The target is a hypervirulence associated protein from Alphaproteobacteria that contains a TUDOR domain; the sequence used here may be a single domain of it.

Target sequence: MTHTLKPGTDVSWRWGAHRAKGRVEQVFTQPVSRTIKGTRVRRNASPEKPAYLVTQPNGGYALKSHSELERLQ

The binder is a helical minibinder of 84 residues.

Starting sequence: SAEFEGLSPTTLLEYMIVIAQAVEGLEKEEESEEDRQLMRELRAKMARIFPHFLRALRASTASNKAEMLEKGLDLRSVVMRGAQ

This is the structural model for those sequences.
Amino acid sequence: MTHTLKPGTDVSWRWGAHRAKGRVEQVFTQPVSRTIKGTRVRRNASPEKPAYLVTQPNGGYALKSHSELERLQ
Amino acid sequence: SAEFEGLSPTTLLEYMIVIAQAVEGLEKEEESEEDRQLMRELRAKMARIFPHFLRALRASTASNKAEMLEKGLDLRSVVMRGAQ
Repeated sequence: MTHTLKPGTDVSWRWGAHRAKGRVEQVFTQPVSRTIKGTRVRRNASPEKPAYLVTQPNGGYALKSHSELERLQ
Repeated sequence: SAEFEGLSPTTLLEYMIVIAQAVEGLEKEEESEEDRQLMRELRAKMARIFPHFLRALRASTASNKAEMLEKGLDLRSVVMRGAQ
């Protein structure tokens, strides 16, 4: 099974009506929490539904579930 | 509140983006009391930050104020859409 995204994969996701881009930095298969810009963000990751720490071009981070991401070609 | 005073509209918008992304993730997870409490905290935080964002944006001379306002309103809508 190769549906889990690997570190280094380029991805996009939505925030509201807008779209962002970034790159997978880390993969999680257990529940994960991070504080990003002073706000606690959590995803309930599992081996079946992994989550990812993604980096944006400006150096920012986002924590996203697999279902929230689209792989960029 | 003092935690948002003096911050640029860009910085406040970045905070609001993170809040909205946190809410979007919780809306798609299995519900627990911990998740419900976090959701309430995120919505309260958006309610506190949004007036500061508007004030900072109004005082700004940035050429993209209309775009930033649209983004801020969109993000507030995302965070508040389930709040009752």

The site lies mostly on the target's strands and loops. One part runs from W13 to H18 and offers aromatic rings. Another runs from I36 to N44, mixing nonpolar side chains with the basic K37, R40, R42 and R43. N58, K64 and E68 complete it.

All structures and outcomes here come from computation, so each verdict reflects a predicted interface rather than a measured affinity. Each step makes one or two substitutions in the template, the best design so far, and is compared with it.

## Step 1: E14R and Q21I

The predicted change in binding for E14R with Q21I is essentially none. In helix 1, R14 still rests against target K37 and also reaches N58. I21 trades a hydrogen bond to target W13 and packing on W15 and K64 for nonpolar contact with V41 and A62. Gains and losses may cancel, and the template stays.

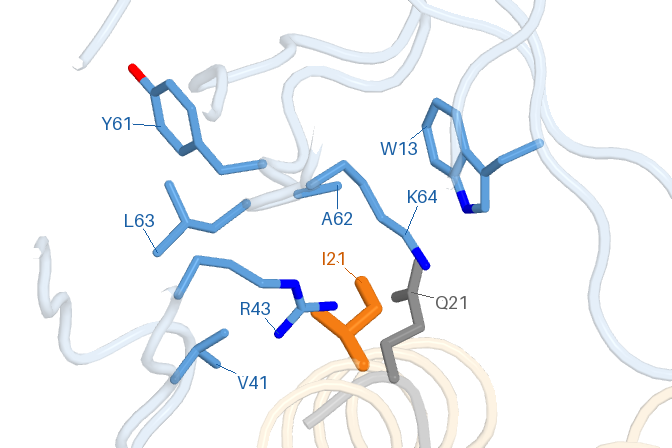
Q21I is shown with the old side chain in gray, the new in orange, and target residues including W13, V41, A62 and K64 in blue. Here and below, any dashes link polar atoms that lie close in one sampled model; the description keeps to bonds found in a majority of the models.

## Step 2: Y15Q

With Y15Q, affinity is expected to stay put. The helix 1 tyrosine lies against target K37, whereas glutamine only grazes it, suggesting that the ring contributes little. The substitution is not kept.

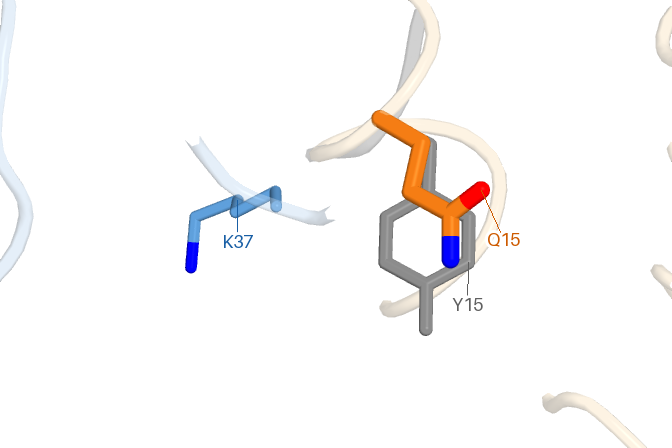
Y15Q is shown beside target K37.

## Step 3: A22W

In this model, A22W appears to leave the binder far worse at binding. The alanine methyl in helix 1 sits against target V41; with tryptophan, no reliable bound arrangement emerges. The helix probably lies too close to the strand to admit an indole ring.

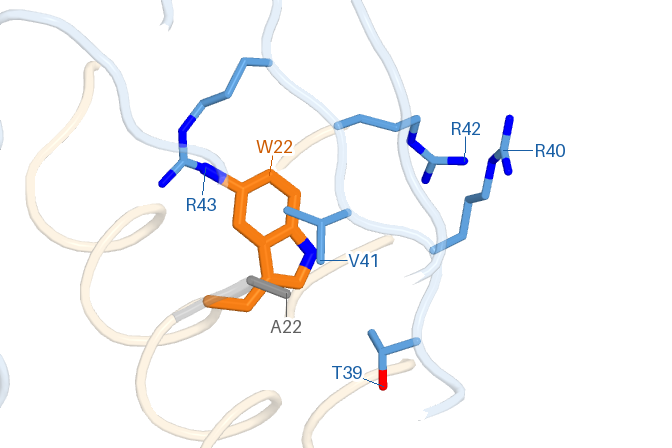
A22W is shown with target residues T39 to R43.

## Step 4: I19A and A22K

The predicted change for I19A with A22K is a large decrease in binding. In the template, I19 brushes target T39 and A22 meets target V41, but the variant cannot be placed with confidence. Crowding at position 22 is plausible, though the two effects cannot be separated.

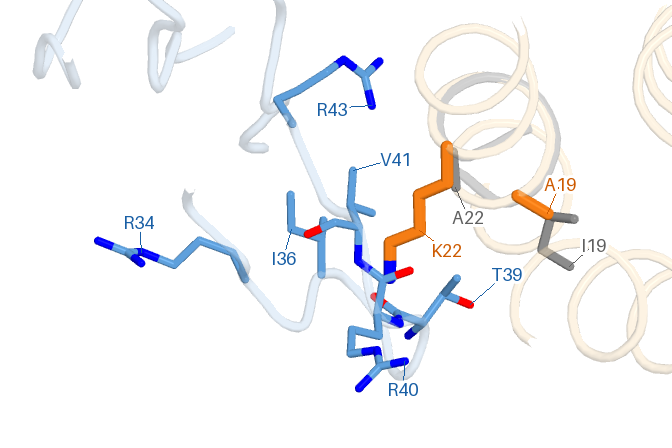
I19A and A22K are laid onto the template's pose, near target I36, T39 and V41.

## Step 5: L75K

In the event of L75K, predicted affinity falls sharply. Lysine, like leucine, reaches from helix 3 to target W15, but binder Q21 shifts away from target W13 and W15, and binder E24 loses its hydrogen bond to the target's G16 backbone. A charge beside the indole may unsettle this region.

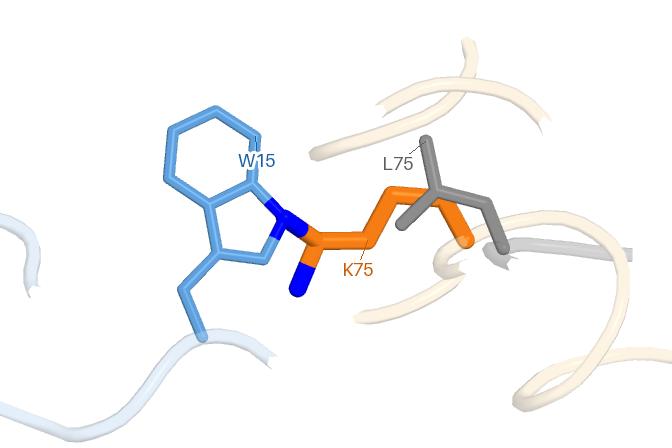
L75K is shown beside target W15.

## Step 6: K71L

In this model, K71L leaves the binder no better or worse at binding. In helix 3, lysine lies against target W15 and H18, leucine against W15 alone. Nearby contacts are both gained and lost, and the charge seems dispensable. The template retains lysine.

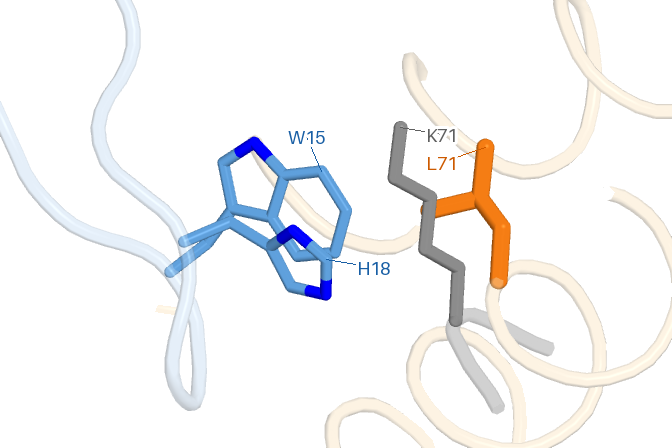
K71L is shown with target W15 and H18.

## Step 7: G25R

The computed effect of G25R is a large loss of binding. The helix 1 glycine scarcely meets target R43 and E68. Arginine forms a salt bridge with E68 but presses against the like-charged R43, while binder Q21 loses hydrogen bonds and binder A22 leaves target V41. Repulsion and bulk probably outweigh the new ion pair.

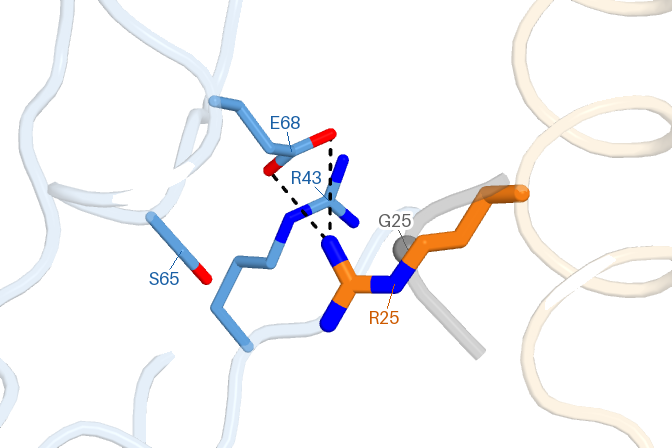
G25R is shown with target R43, S65 and E68.

## Step 8: K71Q and V78H

With K71Q and V78H, affinity is expected to decrease. In helix 3, Q71 preserves the contacts with target W15 and H18, while H78 loses valine's light touch on target G16. Binder Q21 and E24 also lose their hydrogen bonds to target W13 and G16. Neither substitution can be blamed alone.

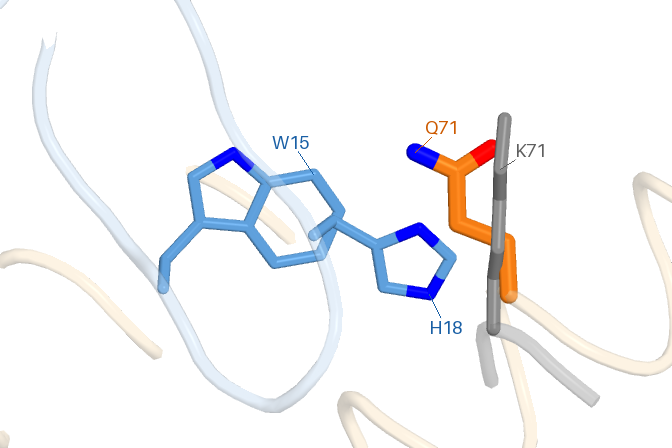
K71Q is shown with target W15 and H18.

## Step 9: A22L

In this model, A22L makes for a much poorer binder. Alanine's fit against target V41 gives way to an uncertain placement of the whole binder. Since leucine is also nonpolar, size is the likeliest cause, as with tryptophan and lysine.

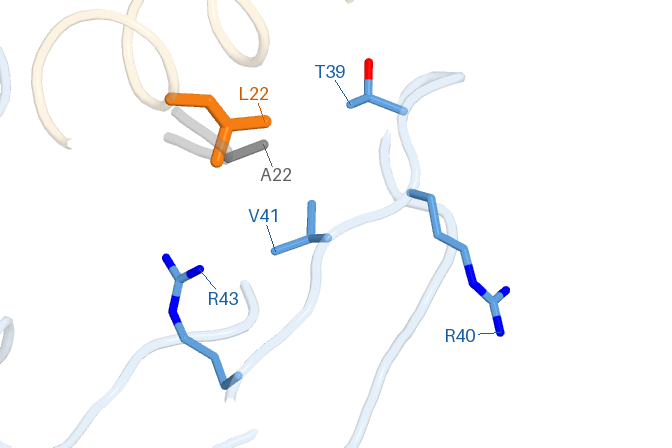
A22L is shown with target T39, R40, V41 and R43.

## Step 10: L38M

The predicted change for L38M is a decrease in binding. The helix 2 leucine only skims target R40 and R42, whereas methionine settles against both. These closer contacts do not explain the decline.

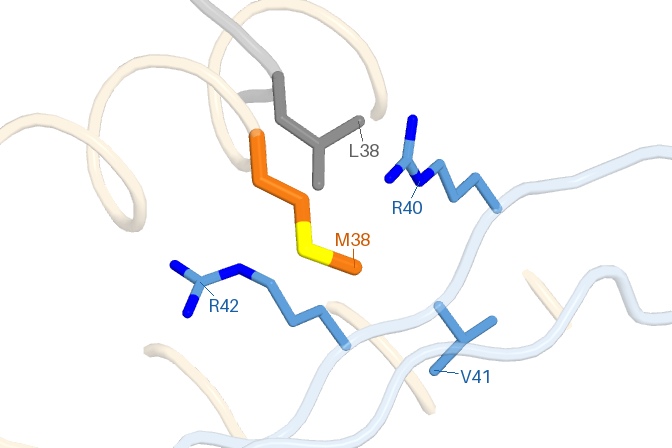
L38M is shown with target R40, V41 and R42.

## Step 11: L75T

In the event of L75T, modelled affinity drops steeply. Threonine maintains contact with target W15, but binder Q21 loses its hydrogen bond to target W13, and binder E34 its packing against target R42. As with lysine, a polar group seems ill suited here. The starting design is still the template.

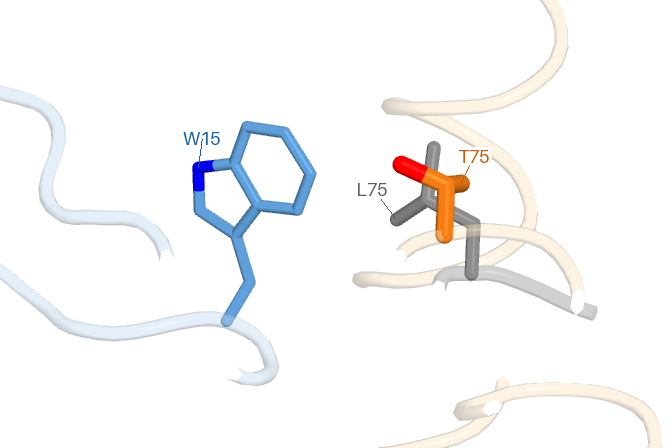
L75T is shown beside target W15.

## Step 12: L42Y

In this model, L42Y appears to leave the binder better at binding. From helix 2, leucine hardly reaches target T39 and R40. Tyrosine lies against both and hydrogen bonds to the R40 backbone, plausibly because it combines a long, flat surface with a polar tip. Helix 1 also gains backbone hydrogen bonds to the target, although binder V18 leaves target T39. L42Y enters the template.

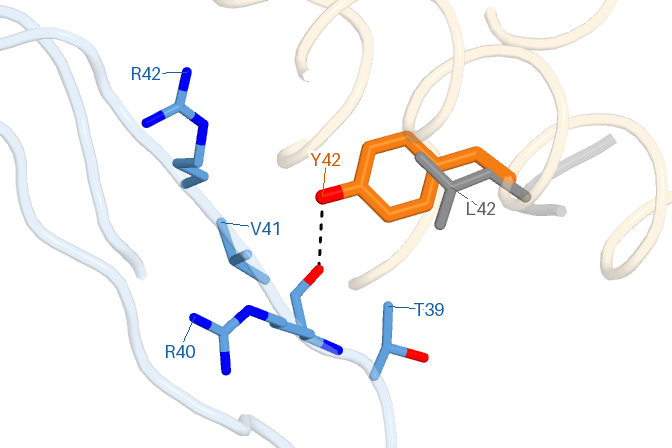
L42Y is shown with target residues T39 to R42.

## Step 13: V78T

The computed effect of V78T is weaker binding. Valine grazes target G16, while threonine finds no lasting partner, and binder Q21 and A22 lose backbone hydrogen bonds to target K64 and R43. Valine and threonine are similar in size, so polarity may be responsible, which would also fit the histidine variant. Valine stays.

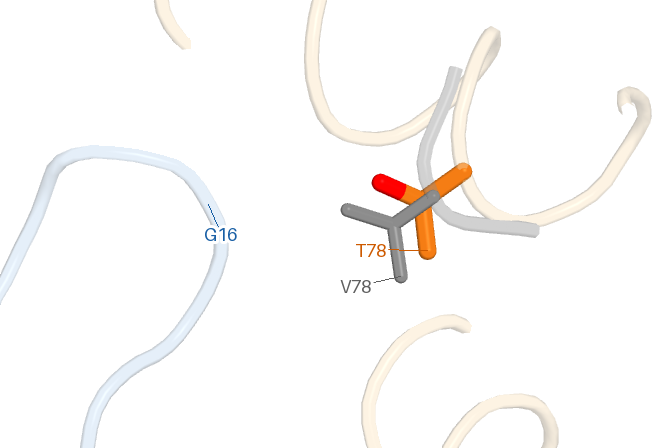
V78T is shown beside target G16.

## Step 14: Y15K

With Y15K, affinity is expected to increase. Ring packing against target K37 is replaced by a hydrogen bond to its backbone, although binder Q21 and G25 lose contacts with target K64 and E68. Lysine may reach a carbonyl that the shorter glutamine cannot, though that variant had an earlier template. Y15K is carried forward.

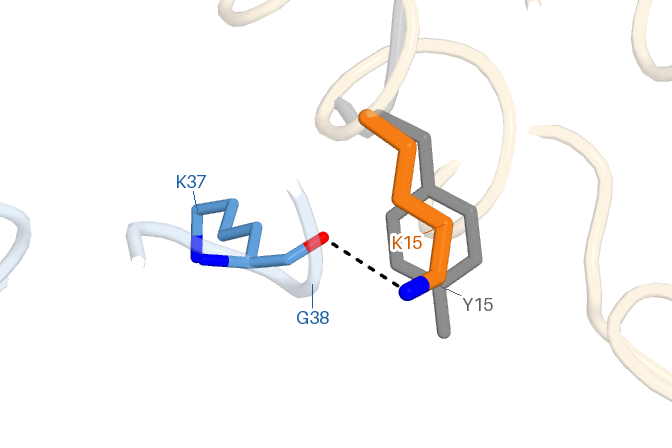
Y15K is shown with target K37 and G38.

## Step 15: D35S and L75A

In this model, D35S with L75A appears to improve binding. In helix 2, serine gives up aspartate's salt bridge to target R42 and hydrogen bond to N44; in helix 3, alanine only brushes target W15. Elsewhere, binder K15 and I19 gain packing on target K37 and T39, and binder Q21 a hydrogen bond to target K64. Smaller side chains may let helix 1 seat better, but neither substitution can claim the credit. Both join the template.

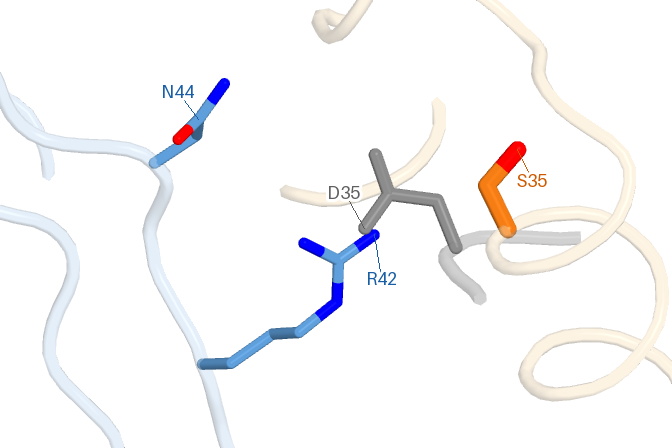
D35S is shown with target R42 and N44.

## Step 16: K45H and A75L

The predicted change for K45H with A75L is a decrease in binding. The helix 2 lysine hydrogen bonds to target T39 and the G38 backbone, whereas histidine merely rests on T39. Leucine restores packing on target W15, but binder E70 and D74 lose contacts with target H18 and G16. Either substitution could contribute, and neither is kept.

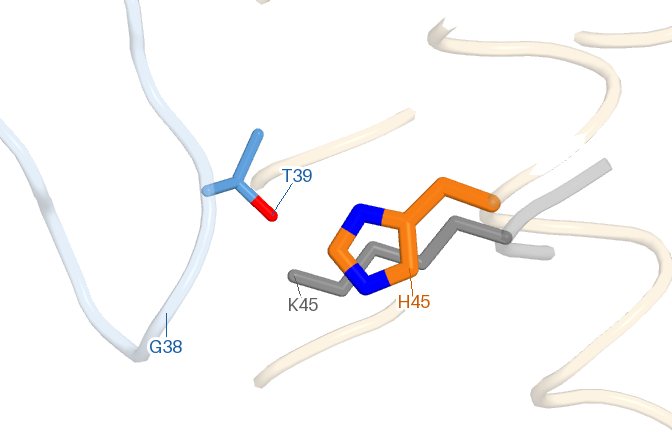
K45H is shown with target G38 and T39.

## The resulting interface

The best design comes from step 15. It carries Y15K, D35S, L42Y and L75A, and is predicted to bind far better than the start, with a confidently modelled interface.

Final sequence: SAEFEGLSPTTLLEKMIVIAQAVEGLEKEEESEESRQLMREYRAKMARIFPHFLRALRASTASNKAEMLEKGLDARSVVMRGAQ

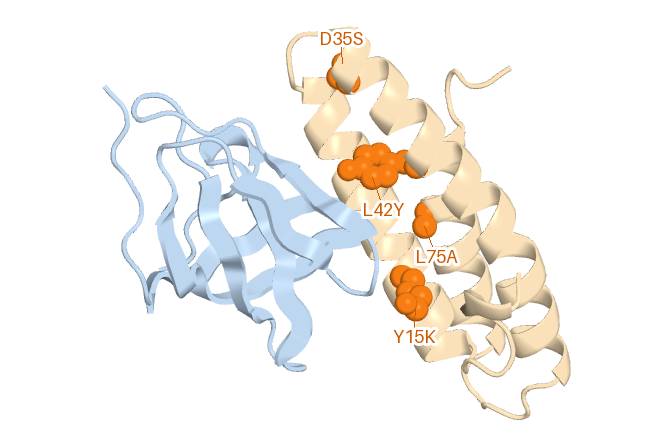
The final complex is shown with the target in pale blue, the binder in pale orange, and side chains that differ from the start as orange spheres.

The predictions favor a binder that lays helix 1 close to the target, with small residues at positions 22 and 25. Nonpolar I17, V18 and I19 cover target W15, I36 and T39, while binder Q21 hydrogen bonds to target W13 and K64, although isoleucine is tolerated there alongside E14R. Along the target's basic stretch, the favored side chains are long hydrogen bond donors that reach its backbone: binder K15, Y42 and K45.

On helix 3, E70, K71 and D74 meet the target's W15 to H18 segment, and position 71 also accepts leucine. The predictions favor valine at 78 and a nonpolar residue at 75, where alanine serves when paired with serine at 35. They disfavor bulk at 22, arginine at 25, methionine at 38, and polar or charged side chains at 75 and probably 78.